Changing a minibinder against a bacterial aldolase

The target was 2-dehydro-3-deoxy-phosphogluconate aldolase from a Clostridiaceae bacterium: MYQLLEGHGVIPVIKFSDVSEALPLADALSAGGINVMEITFRSDAAYGAIKKVAAEKPDILVGAGTVVNVAQLEQAIDAGAKFVVSPGFDPEIVETGLKAGLIMLPGVITPSEIMAAMKLGLTILKYFPASVFGGLKAIKTYASVFGNVKFMPTGGVSAANLAEFLAVPNIQACGGSWMCSGEMIKEQKWDEITKLSAEATAIYQSVRG

The starting design was a 78-residue minibinder: MKEKFLSLFTPEQKEANGDFFAKLLNEEELDDDEEEMVYAFGYRFAKRGGFSNPEFSEKNFGKFTYEEILAALRKALQ

The predicted pose of the binder on its target:
């Protein structure tokens, strides 16, 4: 189920203002060693950006983020997304995506949400917003209760704390936007994005290596 | 509505989200994580049936724009 996620320890969470930004960003991330993209439905550019990356950058694992309804999920499938992230746990979205063969990564915070996701067969879950809901302390506590579940913390992760997160065995990967902020993308700061991506890759390799 | 919205959080979580709540009330610019928090907290509040507008429900959540969800959360905090 989760084989495509192997080796992807840092997942950029991306908002595009225009589809033309997609391929330059993909190149900048890849030059820094990051070959995965979570493209969020926070703008009208999401569908076109996912489709362009999926078609033109086949070595990049492309997925959709901020999927909050079945219509967006169907757009993500049509665009060629391989994984789908949602800000919360909706069983209809999860079941629909699993039937279509996608990796589904719903956001959870509480044990009840974790248990509900496990009932659908999920064992890798987004933990969001991580830093303001207990951060590493909460995730470590869940390791003792949900031994087969790994988390993908997002929210409050940066280069300063990435190593600390990745040192925790029940963390699959970390999500964040520090290497790909909307401002950097709009200002076409591709060299800065590559530098931050390379820094994140180096941290990942030093901890998981 | 405010009390119901804040009941999504323990006292520790309310404190940890204090900067975010202040940004909502002051209509300050949100960063990428905070924009995602608008969706996440909006979804959870809609799931509880907490919004005064009954169309702002779990079933209908995906029909609202970011700006509509943001405005609804600001109102919930006032």
């Amino acid at each position: 189920m989760y084989q495509l996620l192997e080796g992807h320890g840092v997942i950029p969470v991306i908002k595009f203002s225009d589809v033309s930004e997609a391929l330059p960003l993909a190149d900048a991330l890849s030059a820094g060693g990051i070959n995965v993209m979570e493209i969020t439905f926070r703008s009208d550019a999401a569908y076109g950006a996912i489709k362009k990356v999926a078609a033109e950058k086949p070595d990049i694992l492309v997925g959709a983020g901020t999927v909050v309804n079945v219509a967006q999920l169907e757009q993500a499938i049509d665009a060629g997304a391989k994984f789908v992230v949602s800000p919360g746990f909706d069983p209809e979205i999860v079941e629909t995506g699993l039937k279509a063969g996608l990796i589904m990564l719903p956001g959870v915070i509480t044990p009840s949400e974790i248990m509900a996701a496990m009932k659908l067969g999920l064992t890798i879950l987004k933990y969001f917003p991580a830093s303001v809901f207990g951060g590493l302390k909460a995730i470590k506590t869940y390791a003792s209760v949900f031994g087969n579940v790994k988390f993908m913390p997002t929210g409050g992760v940066s280069a300063a704390n990435l190593a600390e997160f990745l040192a925790v065995p029940n963390i699959q990967a970390c999500g964040g936007s520090w290497m790909c902020s909307g401002e950097m993308i709009k200002e076409q700061k591709w060299d800065e994005i590559t530098k931050l991506s390379a820094e994140a890759t180096a941290i990942y390799q030093s901890v998981r290596g | 509505m405010k009390e119901k919205f804040l009941s999504l959080f323990t006292p520790e979580q309310k404190e940890a989200n204090g900067d975010f709540f202040a940004k909502l009330l002051n209509e300050e610019e949100l960063d990428d994580d905070e924009e995602e928090m608008v969706y996440a907290f909006g979804y959870r509040f809609a799931k509880r049936g907490g919004f005064s507008n009954p169309e702002f429900s779990e079933k209908n959540f995906g029909k609202f724009t970011y700006e509509e969800i943001l405005a609804a959360l600001r109102k919930a905090l006032q």

The site on the target combined a basic corner (K15, R42), a hydrophobic stretch (F128, P129, V132, F133) and loops with exposed backbone around F89 and G156. The binder laid helix 3 across it, flanked by helices 2 and 4. All structures and binding effects described here came from computation, not measurement.

The first variant was Y43M+R44I, in helix 3. Binder Y43 had hydrogen-bonded to the backbone of target F89, while R44 lay against target I109 and formed a salt bridge with E113. Introducing the pair lowered predicted affinity. M43 settled against target P87 and G88, and I44 against F133. These nonpolar contacts probably could not repay the loss of an aromatic ring and a charge pair, though the two effects were not separated.

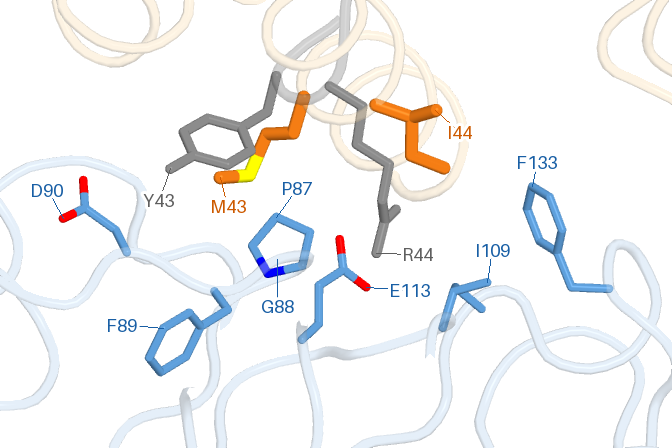
Y43M+R44I near target P87, G88, F89, I109, E113 and F133, with old side chains gray, new ones orange and target residues blue. These views use one predicted model apiece and draw its polar contacts as dashes; the text follows the consensus of the predictions, so the two can differ.

Next came A40L+R44F, again on the starting design. Binder A40 had touched target P87 and F128, and R44 had paired with target E113. Our calculations indicated that the changes disfavored complex formation. L40 kept alanine's partners, but F44 only grazed E113. The missing salt bridge was a plausible cause, as was crowding by the larger leucine.

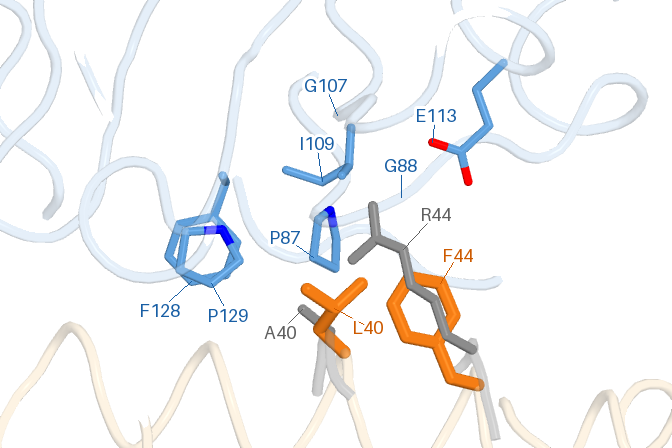
A40L+R44F beside target P87, I109, E113 and F128.

D33E lengthened an acidic side chain in helix 3 that had hydrogen-bonded to the backbone of target G156. It yielded a binder predicted to grip the target more firmly, and this became the current lead. E33 kept the hydrogen bond and also rested against target G155. Glycines leave the backbone accessible, so the extra methylene probably let the side chain lie along this loop.

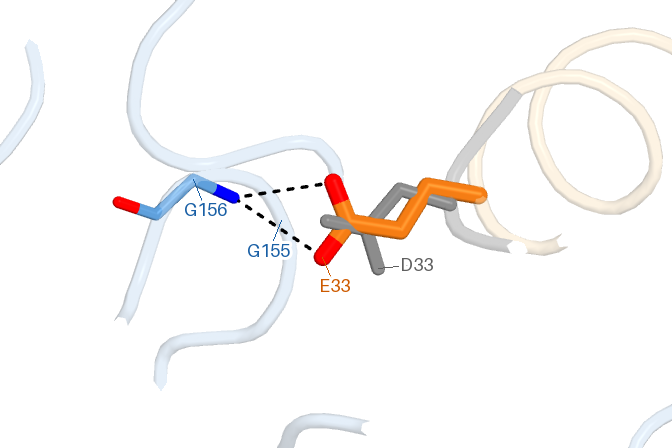
D33E beside target G155 and G156.

F61I replaced a ring in helix 4 that had leaned on target V68. Modelled affinity was lower than for the current lead. I61 made no lasting contact with the target, and binder Y43 also lost its hold on target F89. Isoleucine apparently lacked the reach to support this edge of the interface.

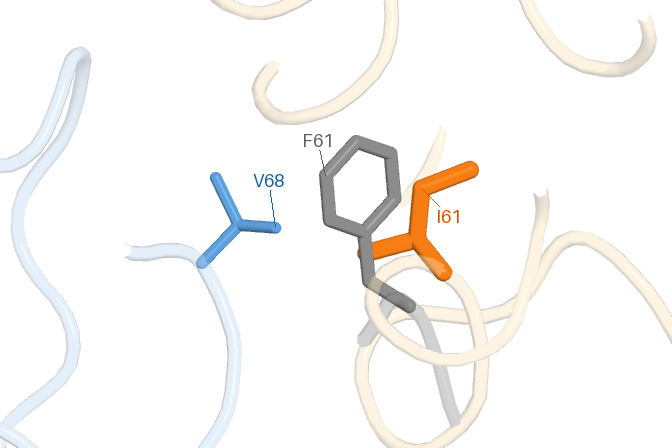
F61I beside target V68.

F9V altered a binder loop residue that had rested on target F133. With this change, the binder was predicted to hold the target far less firmly. V9 still touched F133, but contacts shifted elsewhere: among them, binder A16 left target V132 and binder M37 left target F128. A small, branched side chain probably could not reproduce the fit between two aromatic rings.

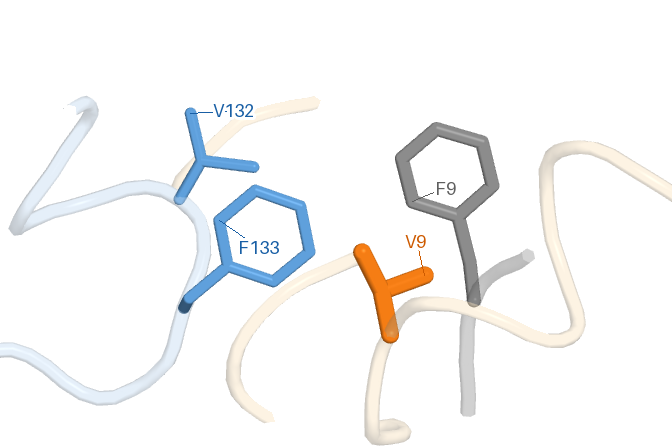
F9V near target V132 and F133.

A72V enlarged a helix 5 residue that had no persistent contact with the target. Introducing it raised predicted affinity, and it joined D33E in the current lead. V72 also stayed clear of the target, so the contacts did not explain the gain. Better packing within the binder was one possibility.

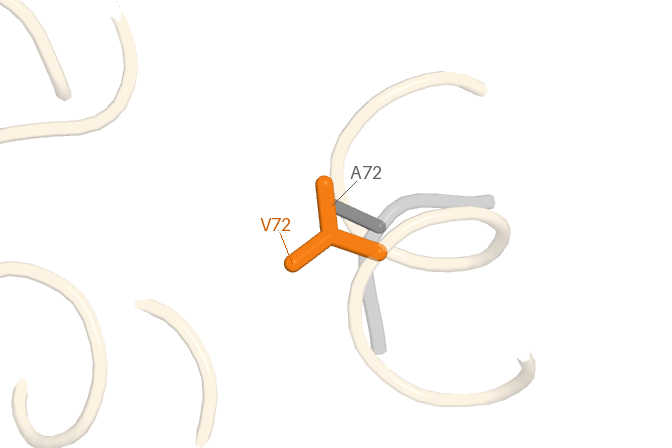
A72V, with no target residue near enough to draw.

Y43F removed the hydroxyl from binder Y43, which lay against target G88 and F89 and hydrogen-bonded to the F89 backbone. The calculations indicated a roughly neutral effect on complex formation, and the change was not kept. F43 touched target G88, F89 and D90 without that bond, suggesting that the ring did most of the work.

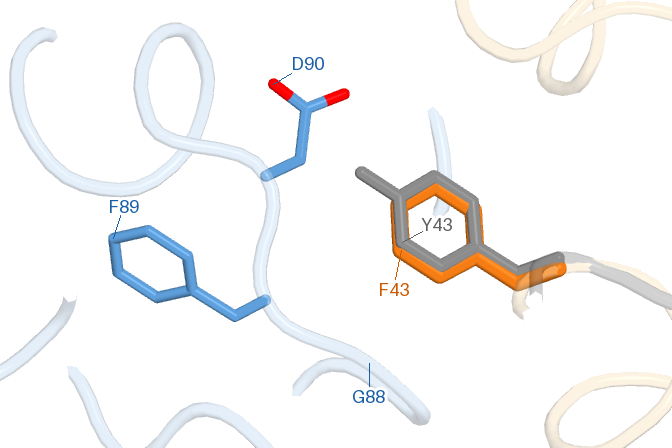
Y43F beside target G88, F89 and D90.

D32E+F41Y changed two positions in helix 3. Binder D32 had formed a salt bridge with target R42, and F41 had sat against target P129 and F133. The resulting binder was expected to grip more firmly, and both changes entered the current lead. E32 traded the salt bridge for a hydrogen bond to the backbone of target G182, while Y41 kept the old ring's partners. Glutamate's longer reach may have helped, but neither change was tested alone.

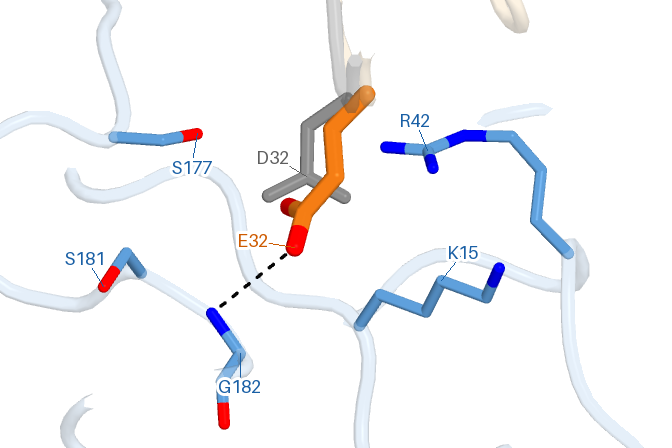
D32E among target K15, R42, S177, S181 and G182.

Y43F was then tried on this new background, where the tyrosine touched target G88, F89 and D90 and still bonded to the F89 backbone. Computed affinity was similar, so the current lead kept Y43. F43 met the same residues, and binder E36 gained a salt bridge with target K126. The hydroxyl again appeared dispensable.

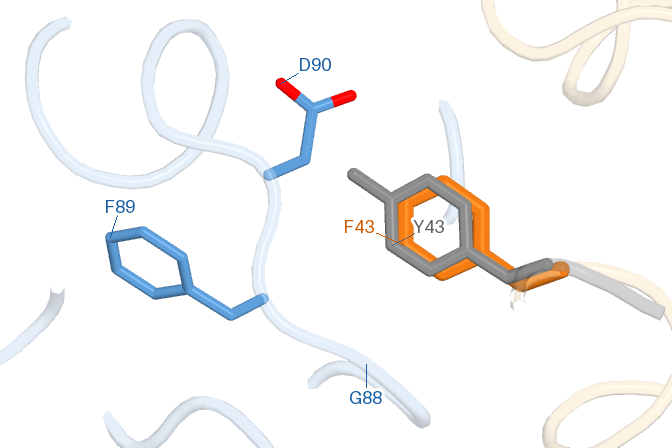
Y43F with target G88, F89 and D90.

E33R+E36F replaced two acids in helix 3. Binder E33 had engaged target G155 and G156, while E36 had paired with target R42, hydrogen-bonded to T66 and touched F128. With these changes, the modelled binder held the target far less firmly. It could not be placed reliably, so no new contacts could be read. Reversing one charge and swapping another for a bulky ring probably disrupted the polar network, with each change's share unknown.

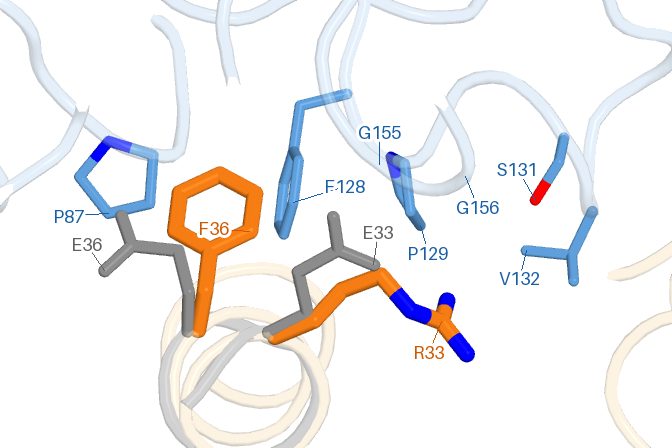
E33R+E36F laid onto the earlier design's pose, near target P87, F128, P129, G155 and G156.

N17F put a ring in helix 2, where the asparagine had touched target V132. Introducing it sharply lowered predicted affinity. F17 still met V132, but binder A16 no longer did. Although a hydrophobic neighbor can seem to invite phenylalanine, there may have been too little room for one.

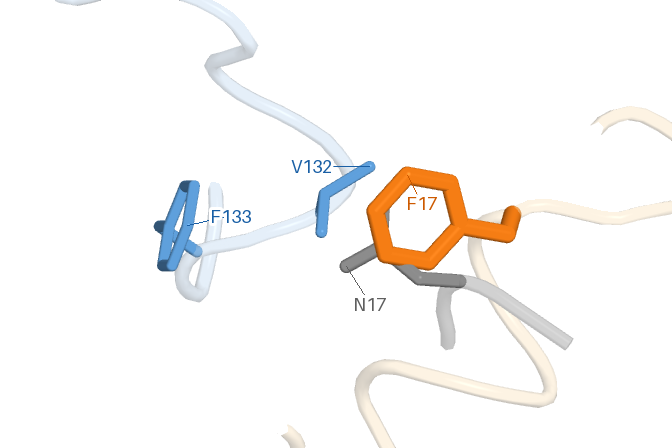
N17F near target V132 and F133.

F9M exchanged the binder loop's ring, which lay on target F133, for a flexible chain. Our calculations indicated that this disfavored complex formation. M9 still touched F133, and binder N17 gained a hydrogen bond to the backbone of target V132. Since methionine and valine both fell short, this position seemed to need the size and flat shape of the ring as well as hydrophobicity.

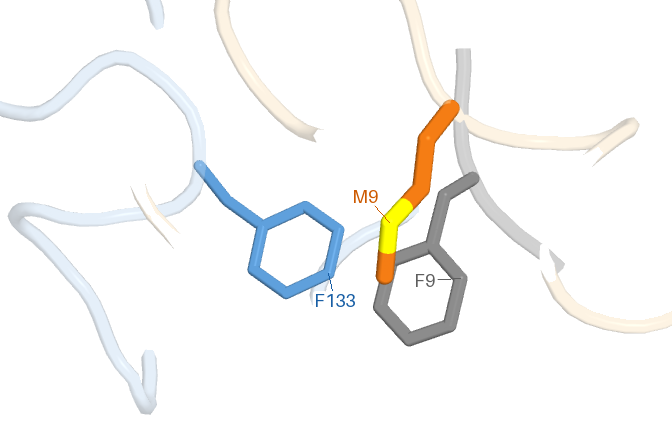
F9M beside target F133.

T65S trimmed a methyl group from a binder loop residue with no stable target contact. It yielded a binder predicted to grip about as firmly as the current lead, and was not adopted. S65 did not engage the target either, which probably explained the indifference.

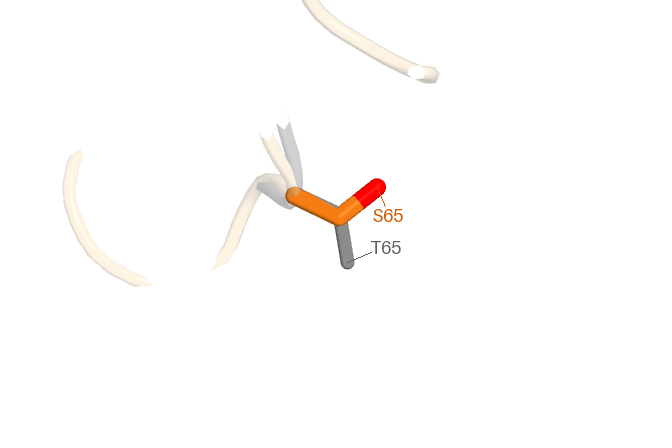
T65S, with no target residue close enough to show.

Y39E+R44K returned to helix 3. Binder Y39 had lain across target R42, T66 and P87, and R44 had engaged target I109 and E113. Predicted affinity was far lower. E39 kept T66 and P87 but lost R42, despite their opposite charges, and K44 merely brushed I109, with no salt bridge. Binder E36 also lost target T66 and sat close to the like-charged target E38. Lost ring packing, lysine's shorter reach and repulsion could all have contributed.

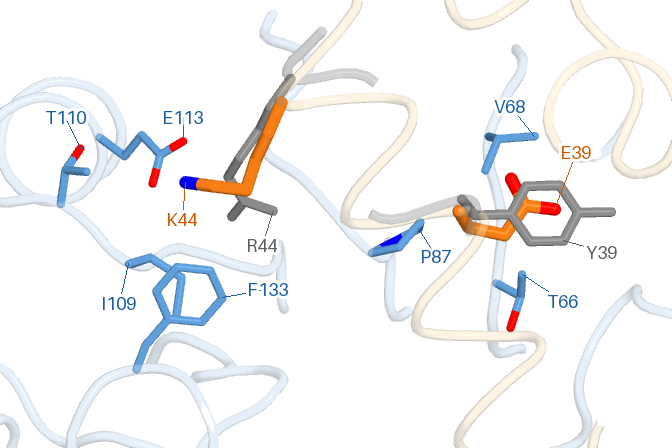
Y39E+R44K near target T66, P87, I109 and E113.

Y43F+K59E combined removal of the hydroxyl that bonded to target F89 with a charge reversal in helix 4, where binder K59 had no regular target partner. With both, the binder was predicted to hold the target about as firmly, and the current lead stood. F43 again lay against target G88, F89 and D90, and E59 found no partner, consistent with both changes being tolerated.

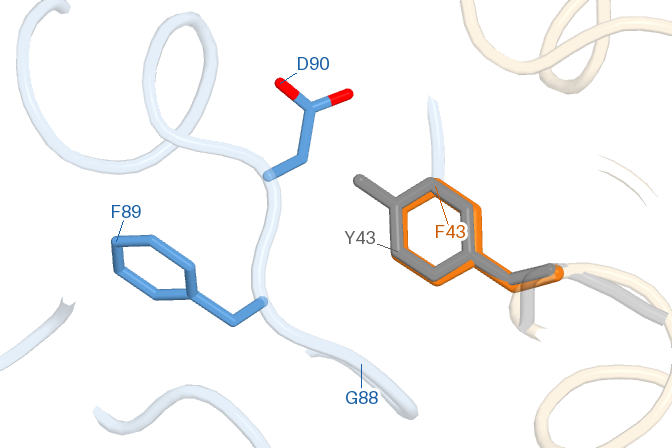
Y43F next to target G88, F89 and D90.

The best design overall carried D32E+D33E+F41Y+A72V and was predicted to bind far better than the start: MKEKFLSLFTPEQKEANGDFFAKLLNEEELDEEEEEMVYAYGYRFAKRGGFSNPEFSEKNFGKFTYEEILAVLRKALQ

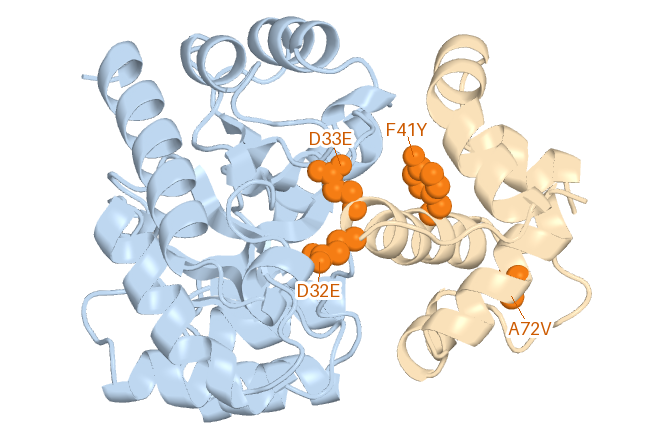
The final complex, with the target pale blue, the binder pale orange and the side chains of D32E+D33E+F41Y+A72V as orange spheres.

Against this target, the predictions favored a helix 3 that began with acidic side chains. Binder E35 and E36 met the target's basic corner, while E32 and E33 reached its backbone at G182 and G156. Glutamate at 33 helped on its own, as did valine at 72 away from the interface, whereas E32 and Y41 were supported only as a pair. Further along the helix, the favored design kept rings at 39, 41 and 43, with either tyrosine or phenylalanine at 43. It also kept a small residue at 40 and arginine at 44 facing target E113, although positions 39, 40 and 44 were only changed in pairs.

On the flanks, the predictions favored phenylalanine at binder positions 9 and 61, against target F133 and V68. They argued against replacing those rings with aliphatic chains, placing a bulky ring at 17, or removing the acids at 33 and 36 together.